# Side-chain chemistry at a minibinder interface with a bacterial 4Fe-4S ferredoxin

The site on this bacterial 4Fe-4S ferredoxin posed a problem of mixed chemistry. Its loops presented proline, valine, cysteine and aromatic rings, while the neighbouring helices carried both acids and bases. A binder had to cover the nonpolar surface while accommodating charges of either sign.

All structures and binding effects described here came from a structure prediction model, and none was measured at the bench.

Target sequence: MAEKLWEGIPRSEIPWYPTINLDLCNGCQSCIDTCPGDVYDWDEALGHPIVARPENCVVYCMGCAKGCPEEAITFPNKDEIVALVKQLRVKYAVS

Starting binder sequence: SKNMLRKIVLQKRYFFEGFREEVDRKERERGLSSKVIEARRLISKLLSMVDELERKDFSEREMERRLEEIEMLEHELVRLIEDILE

Predicted complex (target, then binder):
Amino acid sequence: MAEKLWEGIPRSEIPWYPTINLDLCNGCQSCIDTCPGDVYDWDEALGHPIVARPENCVVYCMGCAKGCPEEAITFPNKDEIVALVKQLRVKYAVS
Amino acid sequence: SKNMLRKIVLQKRYFFEGFREEVDRKERERGLSSKVIEARRLISKLLSMVDELERKDFSEREMERRLEEIEMLEHELVRLIEDILE
């Protein structure tokens, strides 16, 4: 089975995806409506999003966080992810 | 579908605006550089292309074509940002 790639790097090796603070989330579903990558499911019983497919998240994208009215969504530090990506580009011989 | 393409356009807007914030942060930390100048020019061009897609009612085929152009420049931007950030 072919591994999903982001710029020649296996996507599974890049830990870039949203984290939802459920204490802040108001259940508005803006993140689900905005995301074209199908990252989220909706938990009908508990009334909040689920990060169901974190590897569908586009590396460096923070659109759902920008659109969250309660600022409940966070992402990893971009500088740390850049450092990792540079190491992975060498490992997989991508320029 | 056009609904999916419009979501992608909005994603691109947030993407490029986010990179502008990172470039601004690095300029405050390390001062102006030729890479910062070039990144800002490229971000401005990309946001202008996004503005046009949001403002005008293009066909699905034309939207896809324009998004392909955006993605080509986006690749250049991502590499430039990575150089700026570390």

The 86-residue minibinder met the target through helices 1 and 3. Each design was made from, and compared with, the best design up to that point, called the reference. All changes were in the binder, and target residues are labelled as such.

## The two ends and centre of helix 1

Design 1 changed K to E at position 7, where the lysine had hydrogen-bonded to the backbone of target D33 and rested against target P36. The result was a large predicted loss. E7 only grazed the proline, and binder M4 lost contact with it. Glutamate cannot donate the lysine's hydrogen bond, and its charge probably fitted poorly near an aspartate.

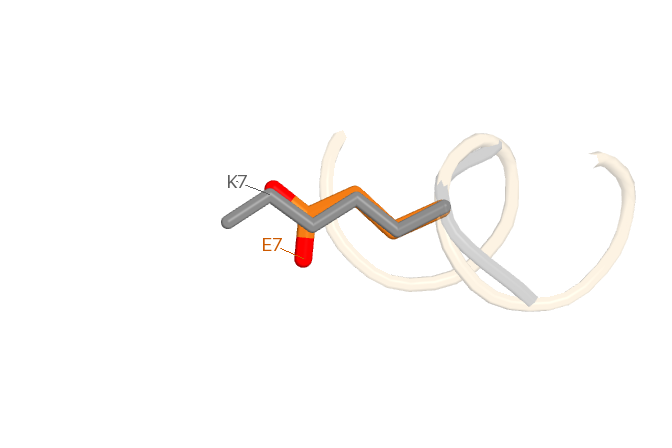
K to E at position 7, with the old binder laid onto the new pose, the old side chain gray and the new one orange; target residues, otherwise blue, were too distant to be drawn. The close-ups each come from a single predicted structure, whose polar contacts are dashed; only those that persist from model to model count as bonds in the text.

Design 2 changed F to Y at position 15, whose ring had lain against target Y60 and C61. This gave a predicted gain, and the design became the reference. Y15 kept those contacts, reached target V58 and hydrogen-bonded to the backbone of target V59. A largely nonpolar ring with a polar tip plausibly suited this loop, although no single new contact could be credited.

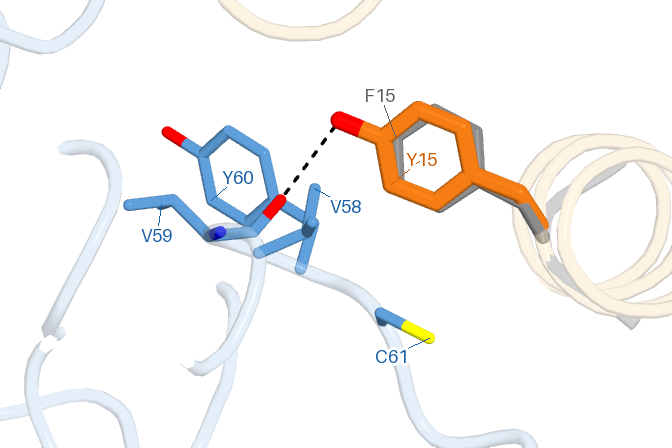
F to Y at position 15, with target V58, V59, Y60 and C61.

In design 3, the change was K to Y at position 26, previously in a salt bridge with target D79. It was a poorer predicted binder. Y26 found no lasting partner, suggesting that a neutral ring was a poor substitute for a flexible cation beside this acid.

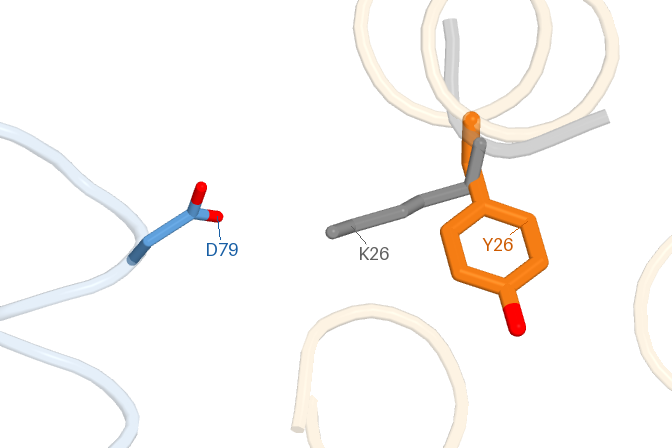
K to Y at position 26, with target D79.

## The C-terminal region and the middle of helix 1

Design 4 combined V to I at position 36 with E to Q at position 86. Binder V36, in helix 2, had made no persistent contact with the target, while the terminal E86 had leaned on target K86. A predicted gain followed, and both changes entered the reference. I36 stayed off the interface, whereas Q86 added a hydrogen bond to target K86; binder K26 lost its salt bridge. Either the new bond or better packing within the binder could have helped, since the changes were not tested separately.

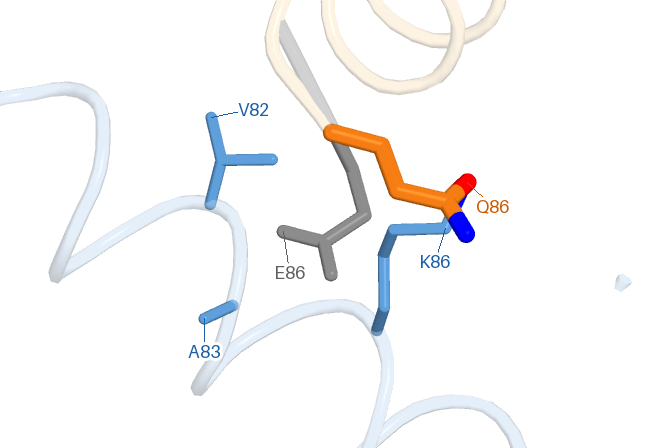
E to Q at position 86, with target V82, A83 and K86.

Design 5 changed Q to F at position 11, where the glutamine had sat against target P36 and C61. It was a much poorer predicted binder. F11 touched only the proline, binder M4 and I8 came away from that residue, and binder K7 lost its hydrogen bond. The rigid ring was probably too bulky to let this end of the helix settle.

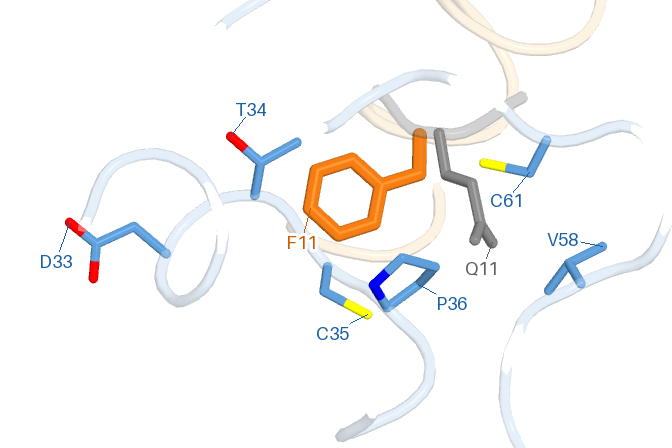
Q to F at position 11, with target residues including P36, V58 and C61.

Design 6 carried Y to L at position 15, replacing the tyrosine that had engaged the target loop from V58 to C61. Predicted binding was essentially unchanged, and the reference kept Y15. L15 touched only target Y60, while binder Q11 picked up target V58. The tyrosine's hydrogen bond thus appeared dispensable, and the contacts did not explain why leucine matched tyrosine when phenylalanine had not.

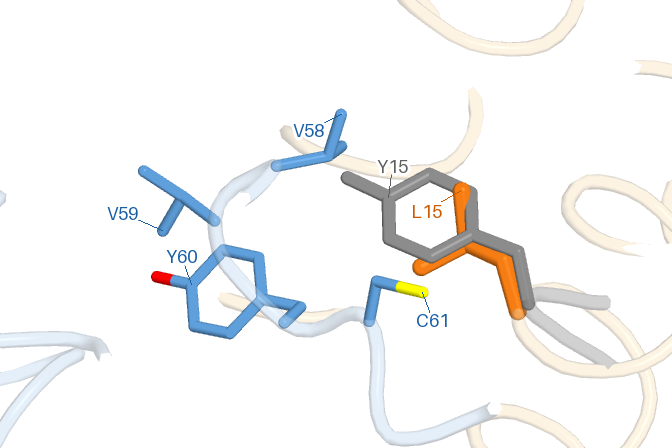
Y to L at position 15, with target V58, V59, Y60 and C61.

Design 7 paired Y to R at position 15 with H to R at position 75. The tyrosine had covered the same target loop, and the histidine had lain against target E7 and hydrogen-bonded to it. Together they produced a large predicted loss. R15 kept the bond to the backbone of target V59 but none of the packing, and R75 scarcely reached target E7. A charge on the nonpolar loop may have been costly, but this design alone could not apportion the loss.

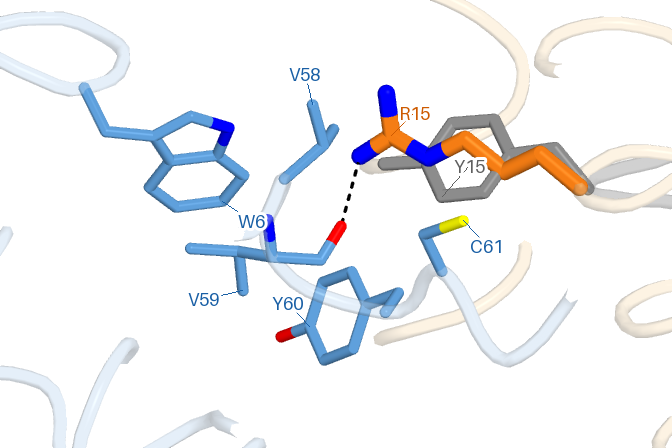
Y to R at position 15, with target W6 and V58 to C61.

Design 8 changed R to S at position 79. The arginine had touched target S95, bonded to its backbone and lain against the similarly charged target R89. There was no appreciable predicted gain or loss, and R79 was retained. S79 made only glancing contact with target S95, so relief from repulsion may have offset the lost interactions.

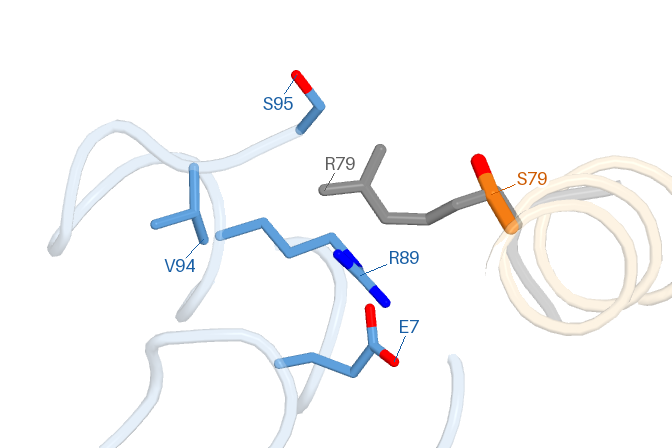
R to S at position 79, with target E7, R89, V94 and S95.

## Helix 1 opposite target P36 and K78

In design 9, the change was Q to E at position 11, replacing the amide beside target P36 and C61. The predicted loss was large. E11 preserved both contacts, so lost packing did not account for the result. Because the side chains are nearly identical in shape, the likely cost was shielding a charge from water without a compensating partner.

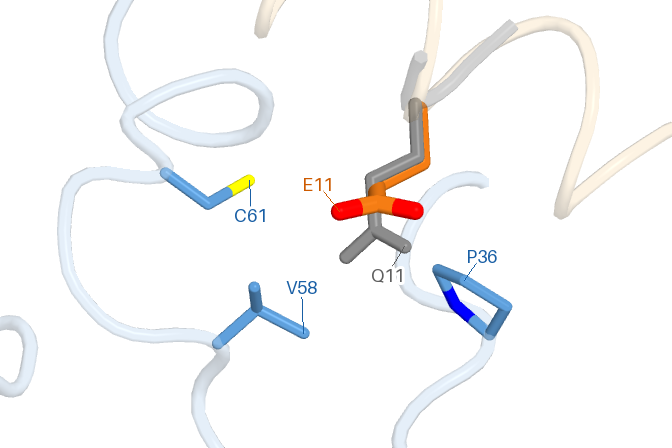
Q to E at position 11, with target P36, V58 and C61.

Design 10 changed G to D at position 18, where glycine had only brushed target K78. Predicted binding stayed about level, and the change was not kept. D18 and binder E22 both formed salt bridges with target K78, but binder R25 lost its bridge to target D79. The rearranged charge pairs may have roughly cancelled.

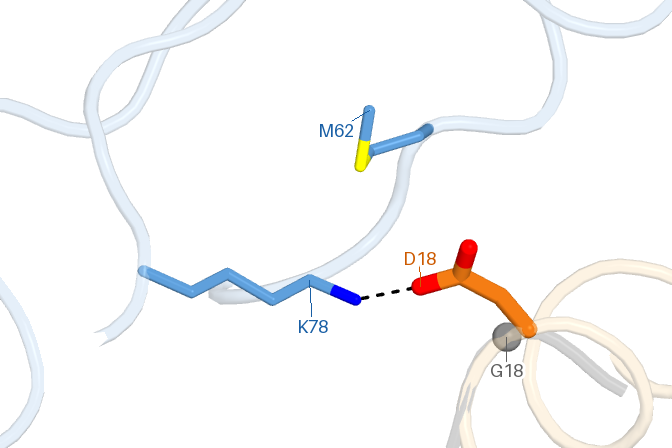
G to D at position 18, with target M62 and K78.

Design 11 changed Q to K at position 11, again at the contact with target P36 and C61. This was a far poorer predicted binder. K11 touched the proline and bonded to its backbone but left the cysteine, while binder M4 and I8 lost the proline and binder K7 lost its hydrogen bond. Taken with the phenylalanine and glutamate results, this suggested a niche suited to a neutral side chain of moderate size.

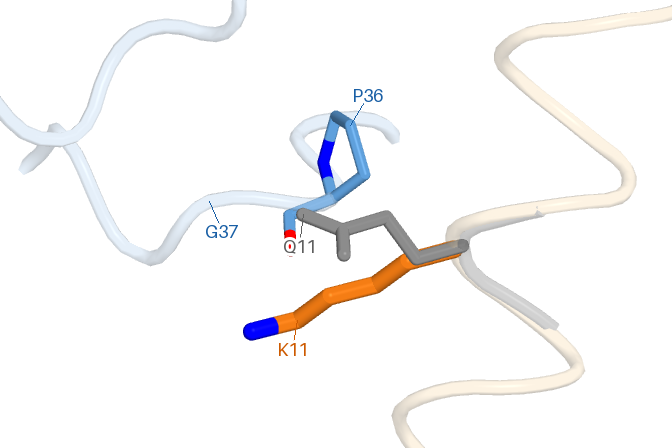
Q to K at position 11, with the old binder laid onto the new pose, beside target P36 and G37.

## The polar contacts of helix 3

Design 12 changed E to Q at position 82. The glutamate had hydrogen-bonded to target Y60, touched that ring and target V82, and formed a salt bridge with target R89. The prediction hardly moved, so E82 remained. Q82 kept its interactions with target Y60 and met target V85, but gave up the salt bridge, implying that the negative charge was not essential.

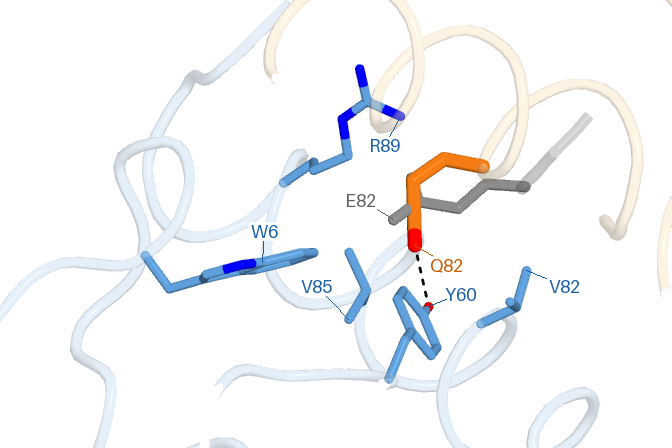
E to Q at position 82, with target W6, Y60, V82, V85 and R89.

Design 13 carried only H to R at position 75, replacing the histidine bonded to target E7. It was a comparable predicted binder, and the reference stood. R75 hardly met the glutamate, while binder K26 regained its bridge to target D79. Since this change was tolerated alone, the loss in design 7 probably arose from R15, by itself or in combination.

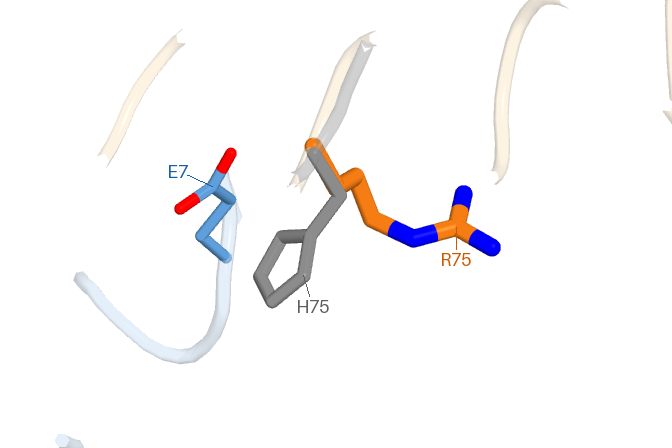
H to R at position 75, with target E7.

In design 14, the change was E to K at position 82, whose partners had been target Y60, V82 and R89. A large predicted loss resulted. The binder could not be placed reliably, so no new contacts could be assigned. Repulsion from target K86 and R89 was a plausible cause.

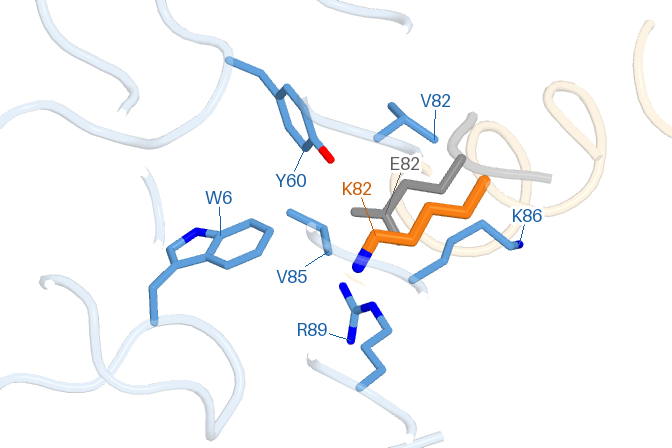
E to K at position 82, with the variant laid onto the reference pose, among target residues including Y60, K86 and R89.

## Across the faces of helices 1 and 3

Design 15 changed E to D at position 22, where the glutamate had rested on target K78 with its charge close to target D79. It was a better predicted binder and became the reference. D22 formed a salt bridge with target K78 and no longer crowded target D79. Binder K26 paired with that acid again, and binder L85 reached target K78. The shorter side chain probably held its carboxylate in a better position between the adjacent opposite charges.

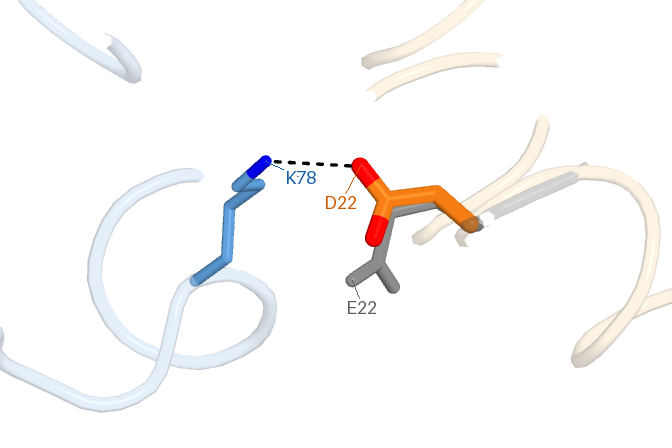
E to D at position 22, with target K78.

Design 16 changed V to A at position 78, where valine had nestled against target W6 and Y60. The outcome was a predicted loss. A78 had no consistent contact with the target, and binder Y15 lost target V58. A lone methyl group was presumably too small to reach the aromatic rings.

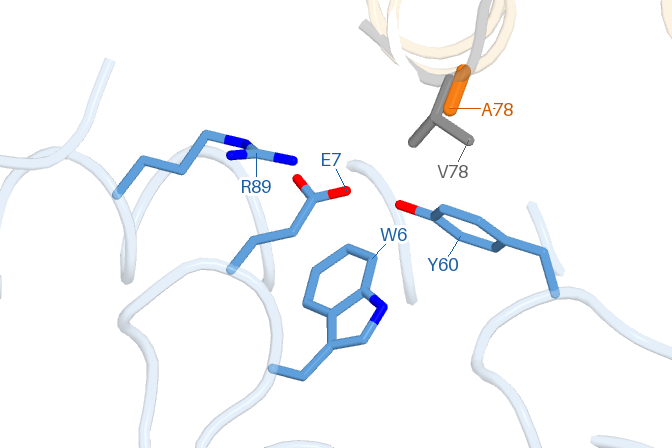
V to A at position 78, with target W6, E7, Y60 and R89.

Design 17 carried E to I at position 82, replacing the glutamate that had engaged target Y60, V82 and R89. This made a poorer predicted binder. I82 lay against target W6 and V85 instead, and binder D83 lost its salt bridge to target K86. The tolerated glutamine had also cost that bridge but had kept the hydrogen bond to target Y60, making engagement of that tyrosine the likelier difference.

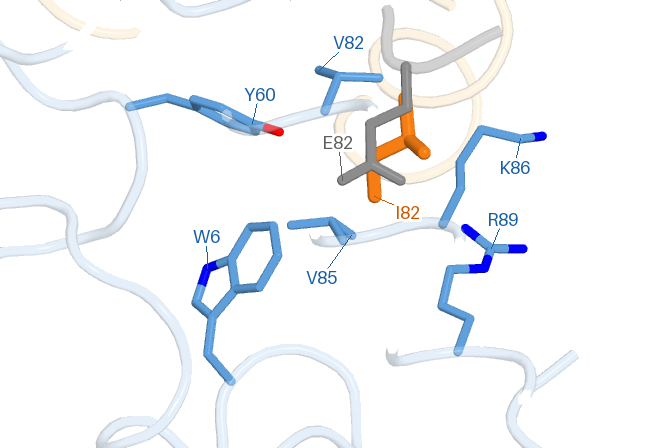
E to I at position 82, with target residues including W6, Y60, V85 and R89.

Design 18 combined Y to H at position 14 with L to N at position 85. The tyrosine had touched target G63 and K66, and the leucine target K78 and V82. The pair brought a large predicted loss. H14 kept its partners, N85 retained only target V82, and binder V78 and E82 both disengaged from target Y60. Smaller, more polar side chains may have loosened the packing, although neither change could be singled out.

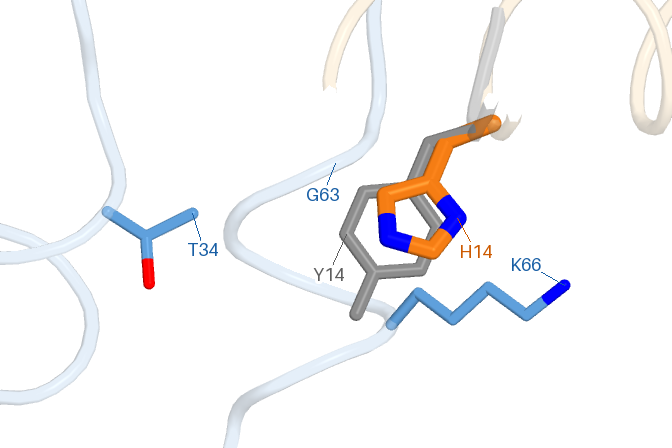
Y to H at position 14, with target T34, G63 and K66.

## The whole interface

The best overall was design 15, a far better predicted binder than the starting sequence, with a confidently modelled interface. It carried F to Y at position 15, E to D at position 22, V to I at position 36 and E to Q at position 86.

Final binder sequence: SKNMLRKIVLQKRYYFEGFREDVDRKERERGLSSKIIEARRLISKLLSMVDELERKDFSEREMERRLEEIEMLEHELVRLIEDILQ

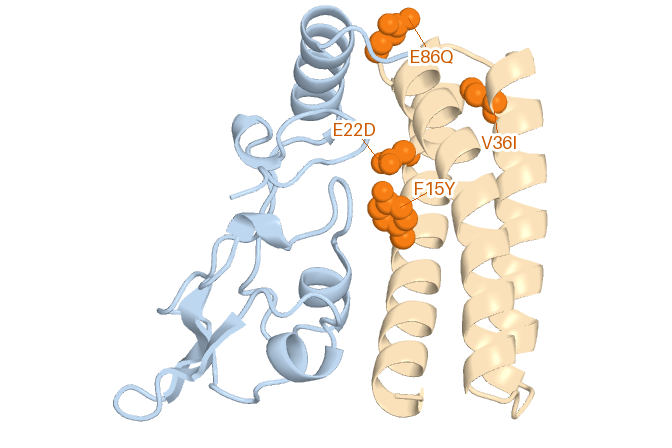
The final complex, with the target pale blue, the binder pale orange and side chains that differ from the start as orange spheres.

Along binder helix 1, the predictions favored lysine at position 7 for the backbone of target D33, and neutral glutamine at 11 against target P36 and C61. Position 15 was best served by tyrosine or leucine over the target Y60 loop. Further along, a short acid at 22 and lysine at 26 complemented target K78 and D79.

On helix 3, they favored valine at position 78 against target W6 and Y60, and glutamate or glutamine at 82 to hydrogen-bond with that tyrosine. Binder Y14 with L85, and I36 with Q86, were supported only as pairs, while positions 18, 75 and 79 each tolerated the alternative tried.

The predictions argued against an acid at position 7, either charge or a bulky ring at 11, tyrosine at 26 and probably arginine at 15. They also disfavored shrinking the side chain at 78, or placing a cation or a purely nonpolar group at 82.